What a nanobody needs to bind 6-carboxy-5,6,7,8-tetrahydropterin synthase

The target is bacterial 6-carboxy-5,6,7,8-tetrahydropterin synthase: MLLLTKKTRFCCSHTLRKKEWNDQKNFEVFGQCSNLHGHNYILEVTVRGDINDESGMIINLNTVGKIVNEKIVNVIDHTNLNTDIPAFTDRVPTLENMVMVFWDWLEQALPPGTLAKLTLYETENNKIEYTKE

The starting nanobody, numbered sequentially along its chain: QVQLQESGGGLVQAGGSLRLSCAASAALSSFEWVGWYRQAPGKERAAAAAAINGGGHFAADSVKGRFTISRDNAKNTVYLQMNSLKPEDTAVYYCAANVVDGGITRYWGQGTQVTVSS

Predicted structure:
Amino acid sequence: MLLLTKKTRFCCSHTLRKKEWNDQKNFEVFGQCSNLHGHNYILEVTVRGDINDESGMIINLNTVGKIVNEKIVNVIDHTNLNTDIPAFTDRVPTLENMVMVFWDWLEQALPPGTLAKLTLYETENNKIEYTKE
Amino acid sequence: QVQLQESGGGLVQAGGSLRLSCAASAALSSFEWVGWYRQAPGKERAAAAAAINGGGHFAADSVKGRFTISRDNAKNTVYLQMNSLKPEDTAVYYCAANVVDGGITRYWGQGTQVTVSS
């Protein structure tokens, strides 16, 4: 099975906090991540599909790139997730929640059945991978 | 603005065949993909099949091997050939397409009813 991956970058800031908790409780649970901070993220979008016999392609990578830019990069780059992005109004913007939100946005935009995996790097040493079983 | 018009729906006996057509008001090369969604009574709309521009095809597991998507670029038309139809295939079938040109826009047809009697 062939997998095709498009890599992209963006930066944003966030605070890991629950609105229902006071400052002490948030700091106890999230530590220093309860303070405003940001990351330079790397997102890898992995797609799958049958190869077109005439073109030899699953999908044009430029098309995947355009979709990722429109649905993710242009929306969140240089923003604060907590204040600027409605999806994180009532959802703590953890790496886990970010990748699941991005999955939903991309699944609605990519051709049906083509999204195979998302990989989101918070630092070069820390990543999360998401597939929908 | 792009228009998608479905045709070819109707009543068919289980085991029978139908071919749906989706005529587009623009060249098929202008879409990133063209495909079909279906909505059974009381269910959410679900993807059935798609043809990716310059790419491969998609078919949902429930229809794989029975439904075949194809295109006629000269007529700006995408077809869904539905064989070995089952009562579970009863749904409104919608043509859908995405354009990525300065933004991502999805277009929908009005839908065509397919009813499979047992």

All structures and binding outcomes here are predictions from computed models of the complex, not measurements.

Trial 1. The Ile52→Leu variant, changed in CDR2, is predicted to bind far more weakly than its parent, the starting design. The binder's Ile52 rests against Ile59 and Pro111, nonpolar residues from separate target loops. With leucine, the model finds no reliable placement for the binder. Leucine is similarly hydrophobic but branches one carbon farther from the backbone, so shape may be the difficulty. The parent stays.

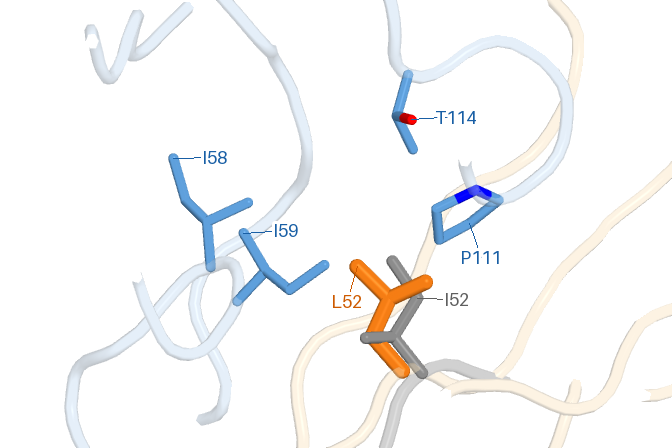
Ile52→Leu near target Ile58, Ile59, Pro111 and Thr114, with the old side chain gray, the new one orange and target residues blue. Here and below, any dashes link polar atoms that lie close in one sampled model; some don't hold up in repeat predictions, and the text doesn't count them.

Trial 2. Modelling Glu32→Ile, Gly55→Glu and Gly103→Arg together suggests poorer binding. In the parent, Glu32 of CDR1 hydrogen bonds to and lies against target Thr63, the backbone of Gly55 in CDR2 bonds to target Asn52, and Gly103 of CDR3 only grazes target Glu70. The variant has no dependable docked structure. Isoleucine cannot form a side-chain hydrogen bond, and both glycines give way to long, charged residues, but the effects cannot be separated. The swaps are dropped.

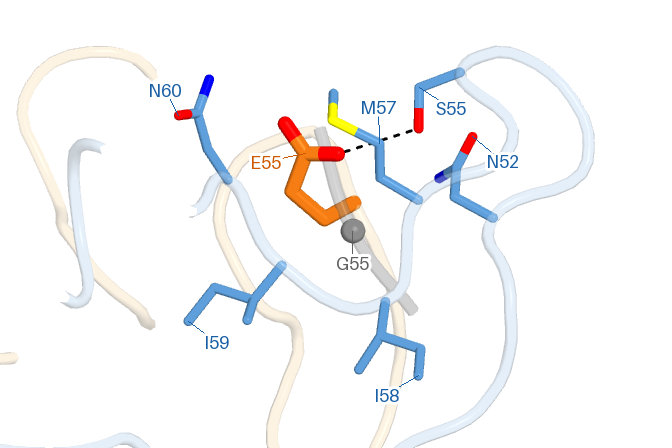
Gly55→Glu with target Asn52, Ser55 and Met57 through Asn60.

Trial 3. With Gly54→Val in CDR2 and Arg106→Thr in CDR3, the binder is predicted to hold the target better. Val54 keeps the backbone hydrogen bond to target Ser55, and Thr106, like the arginine, bonds to the backbone of target Gln108. The gains appear elsewhere: binder Trp33 now packs against target Ala109, and the backbone of binder Ile104 bonds to target Lys71. The nanobody may sit a little more snugly, though neither swap can be credited alone. This variant becomes the parent.

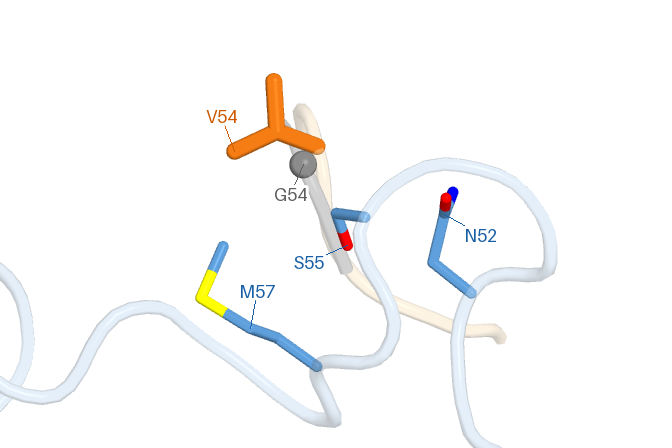
Gly54→Val beside target Asn52, Ser55 and Met57.

Trial 4. Combining Gly55→His, Asn98→Glu and Thr106→Ser is expected to leave the binder far behind the parent. There, the Gly55 backbone bonds to target Asn52, while Asn98 and Thr106 in CDR3 bond to the backbone of target Ala109 and Gln108, respectively. No credible complex emerges for the variant. Histidine could crowd the CDR2 loop, and glutamate lacks the amide with which asparagine can donate to a backbone carbonyl, but the blame cannot be divided. None is kept.

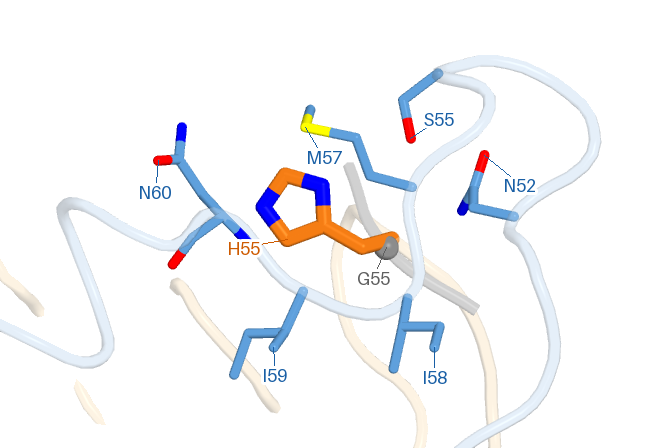
Gly55→His with target Asn52, Ser55 and Met57 through Asn60.

Trial 5. The Asn98→Gln variant is a weaker binder than the parent in the predictions. Gln98 still bonds to the backbone of target Ala109, but binder Trp33 loses its own bond to that backbone, along with its packing on target Ala109 and Leu110. In CDR2, Val54 gains contact with target Met57, and Gly56 a backbone bond with target Asp50. Glutamine's extra methylene may preserve the bond at the cost of easing Trp33 away from the target. Asn98 stays.

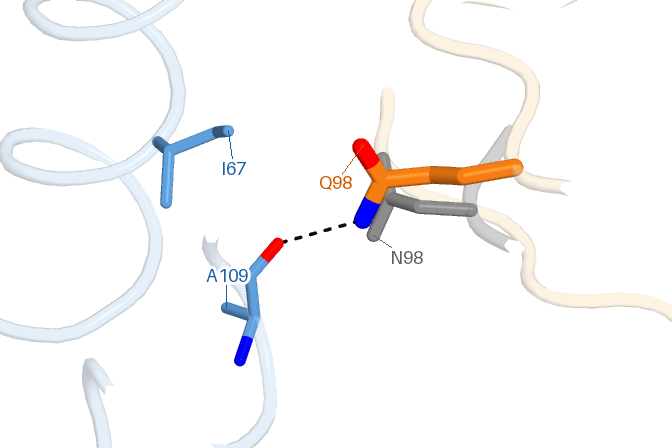
Asn98→Gln near target Ile67 and Ala109.

Trial 6. Calculations on Gly55→Ala with Phe58→Tyr, both in CDR2, point to poorer binding. Ala55 retains the backbone bond to target Asn52. The parent's Phe58 lies across Arg48, on a target strand, and the target loop residues Pro112, Gly113 and Thr114. Tyr58 adds a hydrogen bond to Arg48 and touches target Met1, but leaves Pro112. Binder Gly56 also gains a backbone bond with target Met57, and binder His57 packs on target Asp50. These mostly added contacts do not explain the decline, and the pair is discarded.

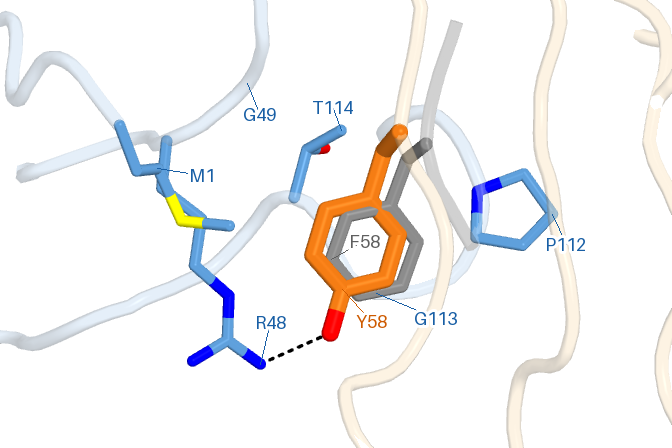
Phe58→Tyr among target Met1, Arg48, Gly49, Pro112, Gly113 and Thr114.

Trial 7. With Gly56→Val and Phe58→Leu in place, predicted binding is far worse. The parent's Gly56 pairs backbone to backbone with target Ile58, and Phe58 covers target Arg48 and Pro112 through Thr114. The variant cannot be placed with confidence. A branched valine could obstruct the close approach of the backbones, and leucine lacks the ring's flat face, so either may contribute. The parent is unchanged.

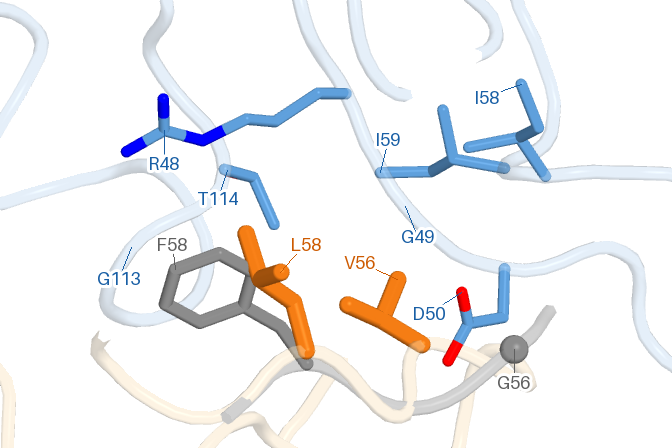
Gly56→Val and Phe58→Leu near target Arg48, Gly49, Asp50, Ile58, Ile59, Gly113 and Thr114.

Trial 8. Gly35→Arg, in CDR1, is expected to come out far behind the parent. The binder's Gly35 just brushes target Pro112, and with arginine no convincing binding arrangement is found. That proline is already surrounded by binder Trp33, Tyr37, Ala47 and Ala50, so the glycine probably serves by leaving room, which a long, charged side chain would take up. Gly35 is retained.

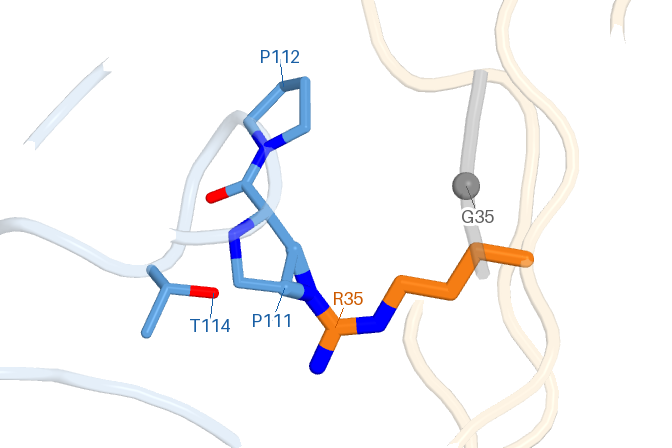
Gly35→Arg beside target Pro111, Pro112 and Thr114.

Trial 9. The Phe58→Trp variant is computed to be a weaker binder than the parent. Trp58 keeps contact with target Pro112 and Gly113 but gives up Arg48 and Thr114. Although binder Val54 gains target Met57, the losses spread: binder Trp33 leaves target Ala109, framework Tyr37 loses its bond to the backbone of target Glu107, and framework Glu44 loses its salt bridge with target Lys132. The larger ring may shift the whole nanobody, and it is not adopted.

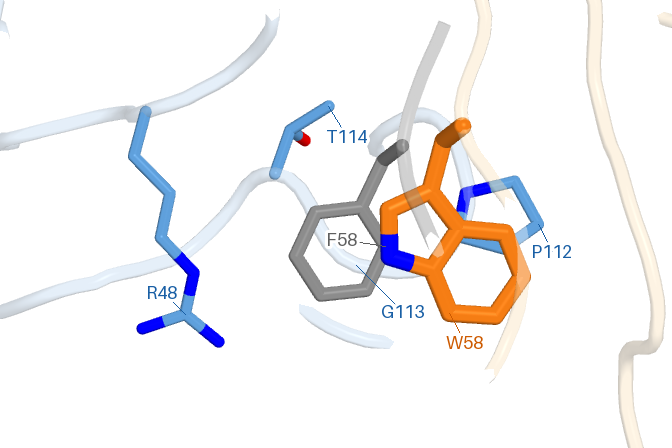
Phe58→Trp with target Arg48, Pro112, Gly113 and Thr114.

Trial 10. Modelling Ile52→Gln suggests essentially unchanged binding. Gln52 still packs on target Ile59 and Pro111, and adds a hydrogen bond to the backbone of target Ile58. Binder Val54 gains a backbone bond to target Asn52 and contact with Met57. Against this, binder Tyr37 and His57 lose their bonds to the backbone of target Glu107 and Asp50, and binder Ala50 leaves target Pro111. Since glutamine is tolerated and leucine is not, fit seems to matter more here than hydrophobicity. The parent keeps Ile52.

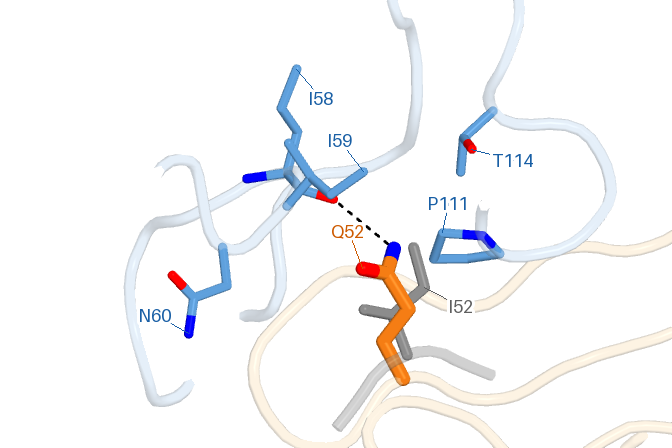
Ile52→Gln near target Ile58, Ile59, Asn60, Pro111 and Thr114.

Trial 11. With Ala50→Glu in CDR2, the binder is predicted to fare far worse. The methyl group of Ala50 sits against target Pro111 and Pro112, whereas the glutamate variant yields no trustworthy complex. A carboxylate here would probably be both crowded and stripped of water, facing proline rings that offer it no hydrogen bond. Alanine stays.

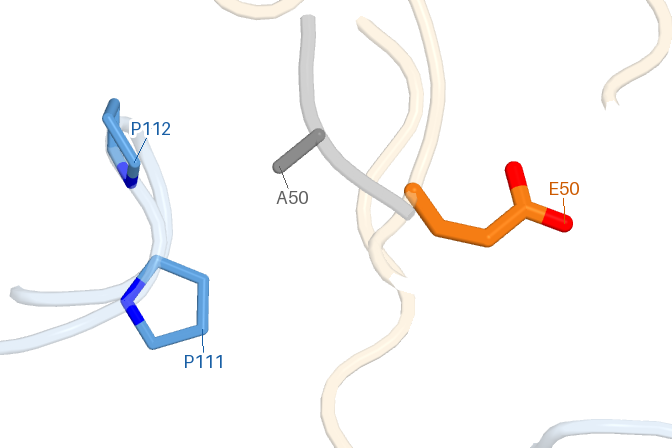
Ala50→Glu against target Pro111 and Pro112.

Trial 12. Gly55→Asp is expected to fall far behind the parent. The binder's Gly55 bonds through its backbone to target Asn52, and with aspartate the model settles on no reliable docking. Because this swap is made alone, it shows that position 55 is sensitive in its own right. The variants carrying glutamate, histidine or alanine there also lose ground, which suggests a need for glycine's small size or backbone freedom, beyond any effect of charge. Gly55 remains.

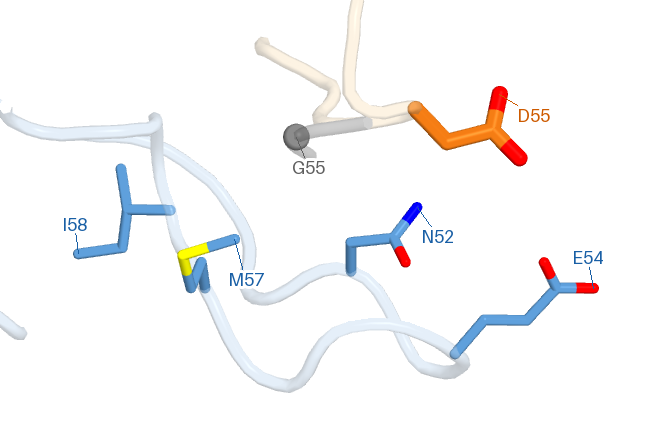
Gly55→Asp near target Asn52, Glu54, Met57 and Ile58.

Trial 13. The Val100→Leu variant, changed in CDR3, is a stronger binder than the parent by prediction. In the parent, Val100 makes a backbone hydrogen bond to target Lys66. Leu100 keeps it and also packs on Thr63, Lys66 and Ile67, along one face of a target helix. The longer side chain probably buries more nonpolar surface, including the hydrocarbon stem of the lysine. This variant is the new parent.

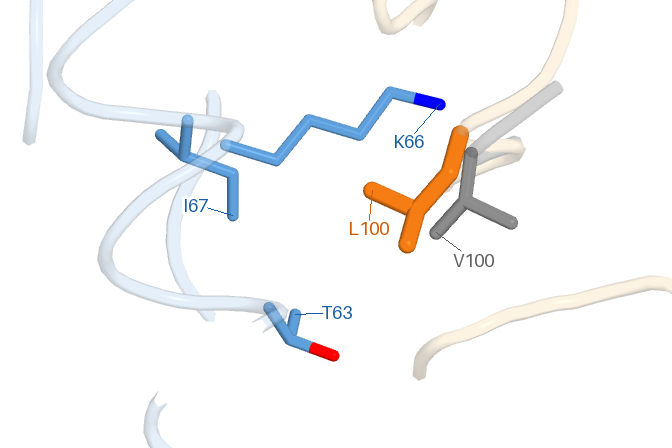
Val100→Leu against target Thr63, Lys66 and Ile67.

Trial 14. Calculations on Gly55→Ala, Phe58→Val and Ile104→Val indicate far poorer binding. Binder positions 55 and 58, previously on target Asn52 and the Arg48 patch, no longer make lasting contact, and binder Gly56 loses its backbone pairing with target Ile58. In CDR3, Val104 still packs on target Ile67, Glu70 and Lys71, but loses Lys66 and the backbone bond to Lys71, while binder Leu100 slips off Ile67. A loosened CDR2 may unsettle the rest, though no swap is isolated. All are set aside.

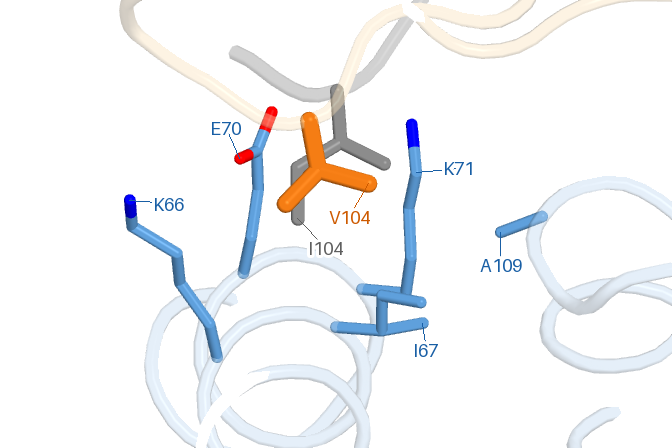
Ile104→Val with target Lys66, Ile67, Glu70, Lys71 and Ala109.

Trial 15. With Ala50→Asn, Phe58→Gly and Leu100→Asp, the binder is predicted to bind far worse. In the parent, these residues cover the target's proline pair, its Arg48 patch and the helix face around its Ile67, respectively. The variant has no well-defined position on the target. Each swap removes a nonpolar side chain or makes it polar, so any could be responsible. The parent stands.

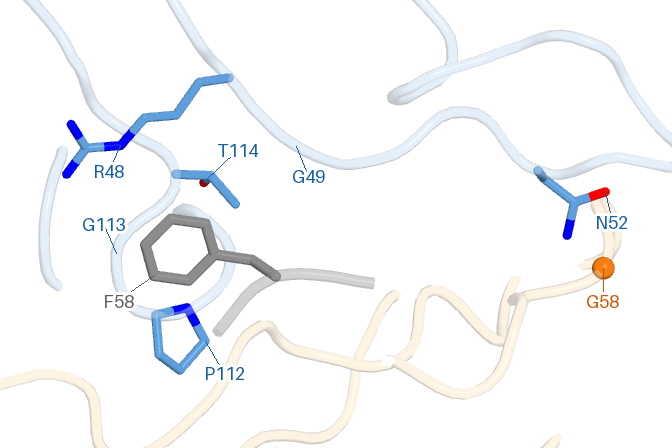
Phe58→Gly, with the variant laid onto the parent's pose, near target Arg48, Gly49, Asn52, Pro112, Gly113 and Thr114.

Trial 16. His57→Thr, in CDR2, is expected to finish about level with the parent. Thr57 preserves the backbone pairing with target Asp50 and adds a side-chain hydrogen bond to it, while binder Phe58 loses contact with target Pro112. The changes may offset each other, or the new bond may merely replace one to water. His57 is kept.

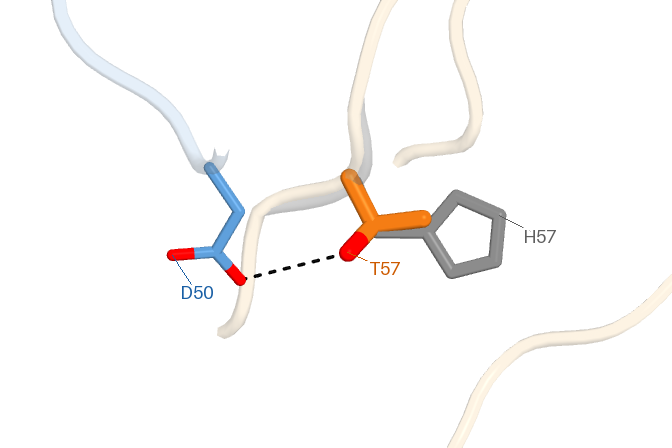
His57→Thr beside target Asp50.

Trial 17. The variant with Val54→Asp, Phe58→Tyr and Ile104→Val is predicted to be a stronger binder than the parent. Asp54 keeps the backbone bond to target Ser55. Tyr58 hydrogen bonds to target Arg48 and packs on Arg48, Gly113 and Thr114, though no longer on Pro112. Val104 matches isoleucine's packing on target Lys66, Ile67, Glu70 and Lys71, and its backbone bond to Lys71. The tyrosine's bond may help, but it also forms in trial 6, and no swap can take sole credit. Tyr58 and Val104 each appear earlier alongside Ala55, which casts suspicion on that alanine. All three swaps are carried forward.

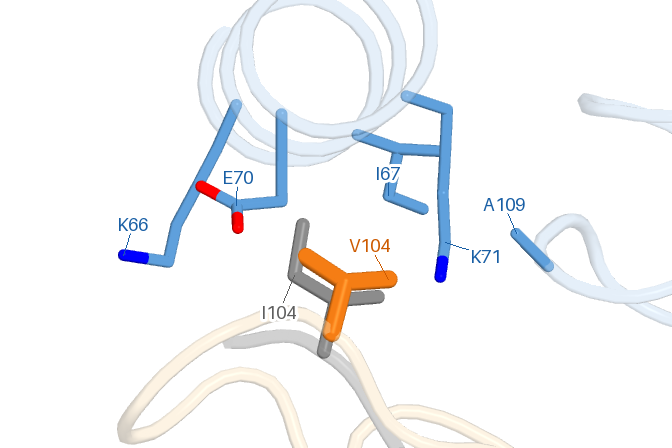
Ile104→Val among target Lys66, Ile67, Glu70, Lys71 and Ala109.

The best design overall is the variant from trial 17: QVQLQESGGGLVQAGGSLRLSCAASAALSSFEWVGWYRQAPGKERAAAAAAINDGGHYAADSVKGRFTISRDNAKNTVYLQMNSLKPEDTAVYYCAANVLDGGVTTYWGQGTQVTVSS

It differs from the start by Gly54→Asp, Phe58→Tyr, Val100→Leu, Ile104→Val and Arg106→Thr. Its predicted binding is far better than that of the starting design, although the modelled interface is only moderately certain.

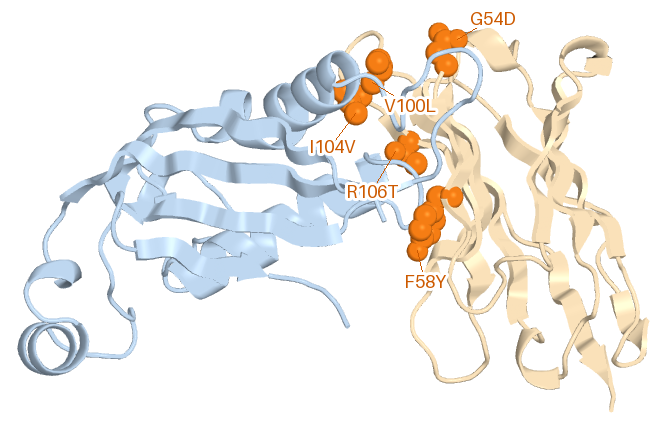
The final complex, with the target pale blue, the binder pale orange and the side chains that differ from the start as orange spheres.

For this target, the predictions favor a close, largely nonpolar fit around its Pro111 and Pro112. The binder supplies aromatic Trp33 and Tyr37 and small Gly35, Ala47 and Ala50, with isoleucine or glutamine at position 52 reaching target Ile59. Large, charged side chains at binder positions 35 and 50 are best avoided, as is leucine at 52.

Along the target loop from Asp50 to Ile58, the predictions favor backbone hydrogen bonds from CDR2. Glycine is preferred at binder position 55 and, on less direct evidence, at 56, while positions 54 and 57 tolerate varied side chains. At binder position 58, phenylalanine or tyrosine suits target Arg48, Gly113 and Thr114. Tryptophan does worse, as does every combination that removes the ring.

On the target helix from Thr63 to Lys71, the predictions favor aliphatic CDR3 side chains: leucine at 100, the only gain traced to a single swap, and isoleucine or valine at 104. Polar contacts complete the modelled interface, joining binder Glu32 to target Thr63, binder Glu44 to target Lys132, and binder Thr106 to the backbone of target Gln108. At binder position 98, the short asparagine is preferred, apparently because it leaves Trp33 seated against the target.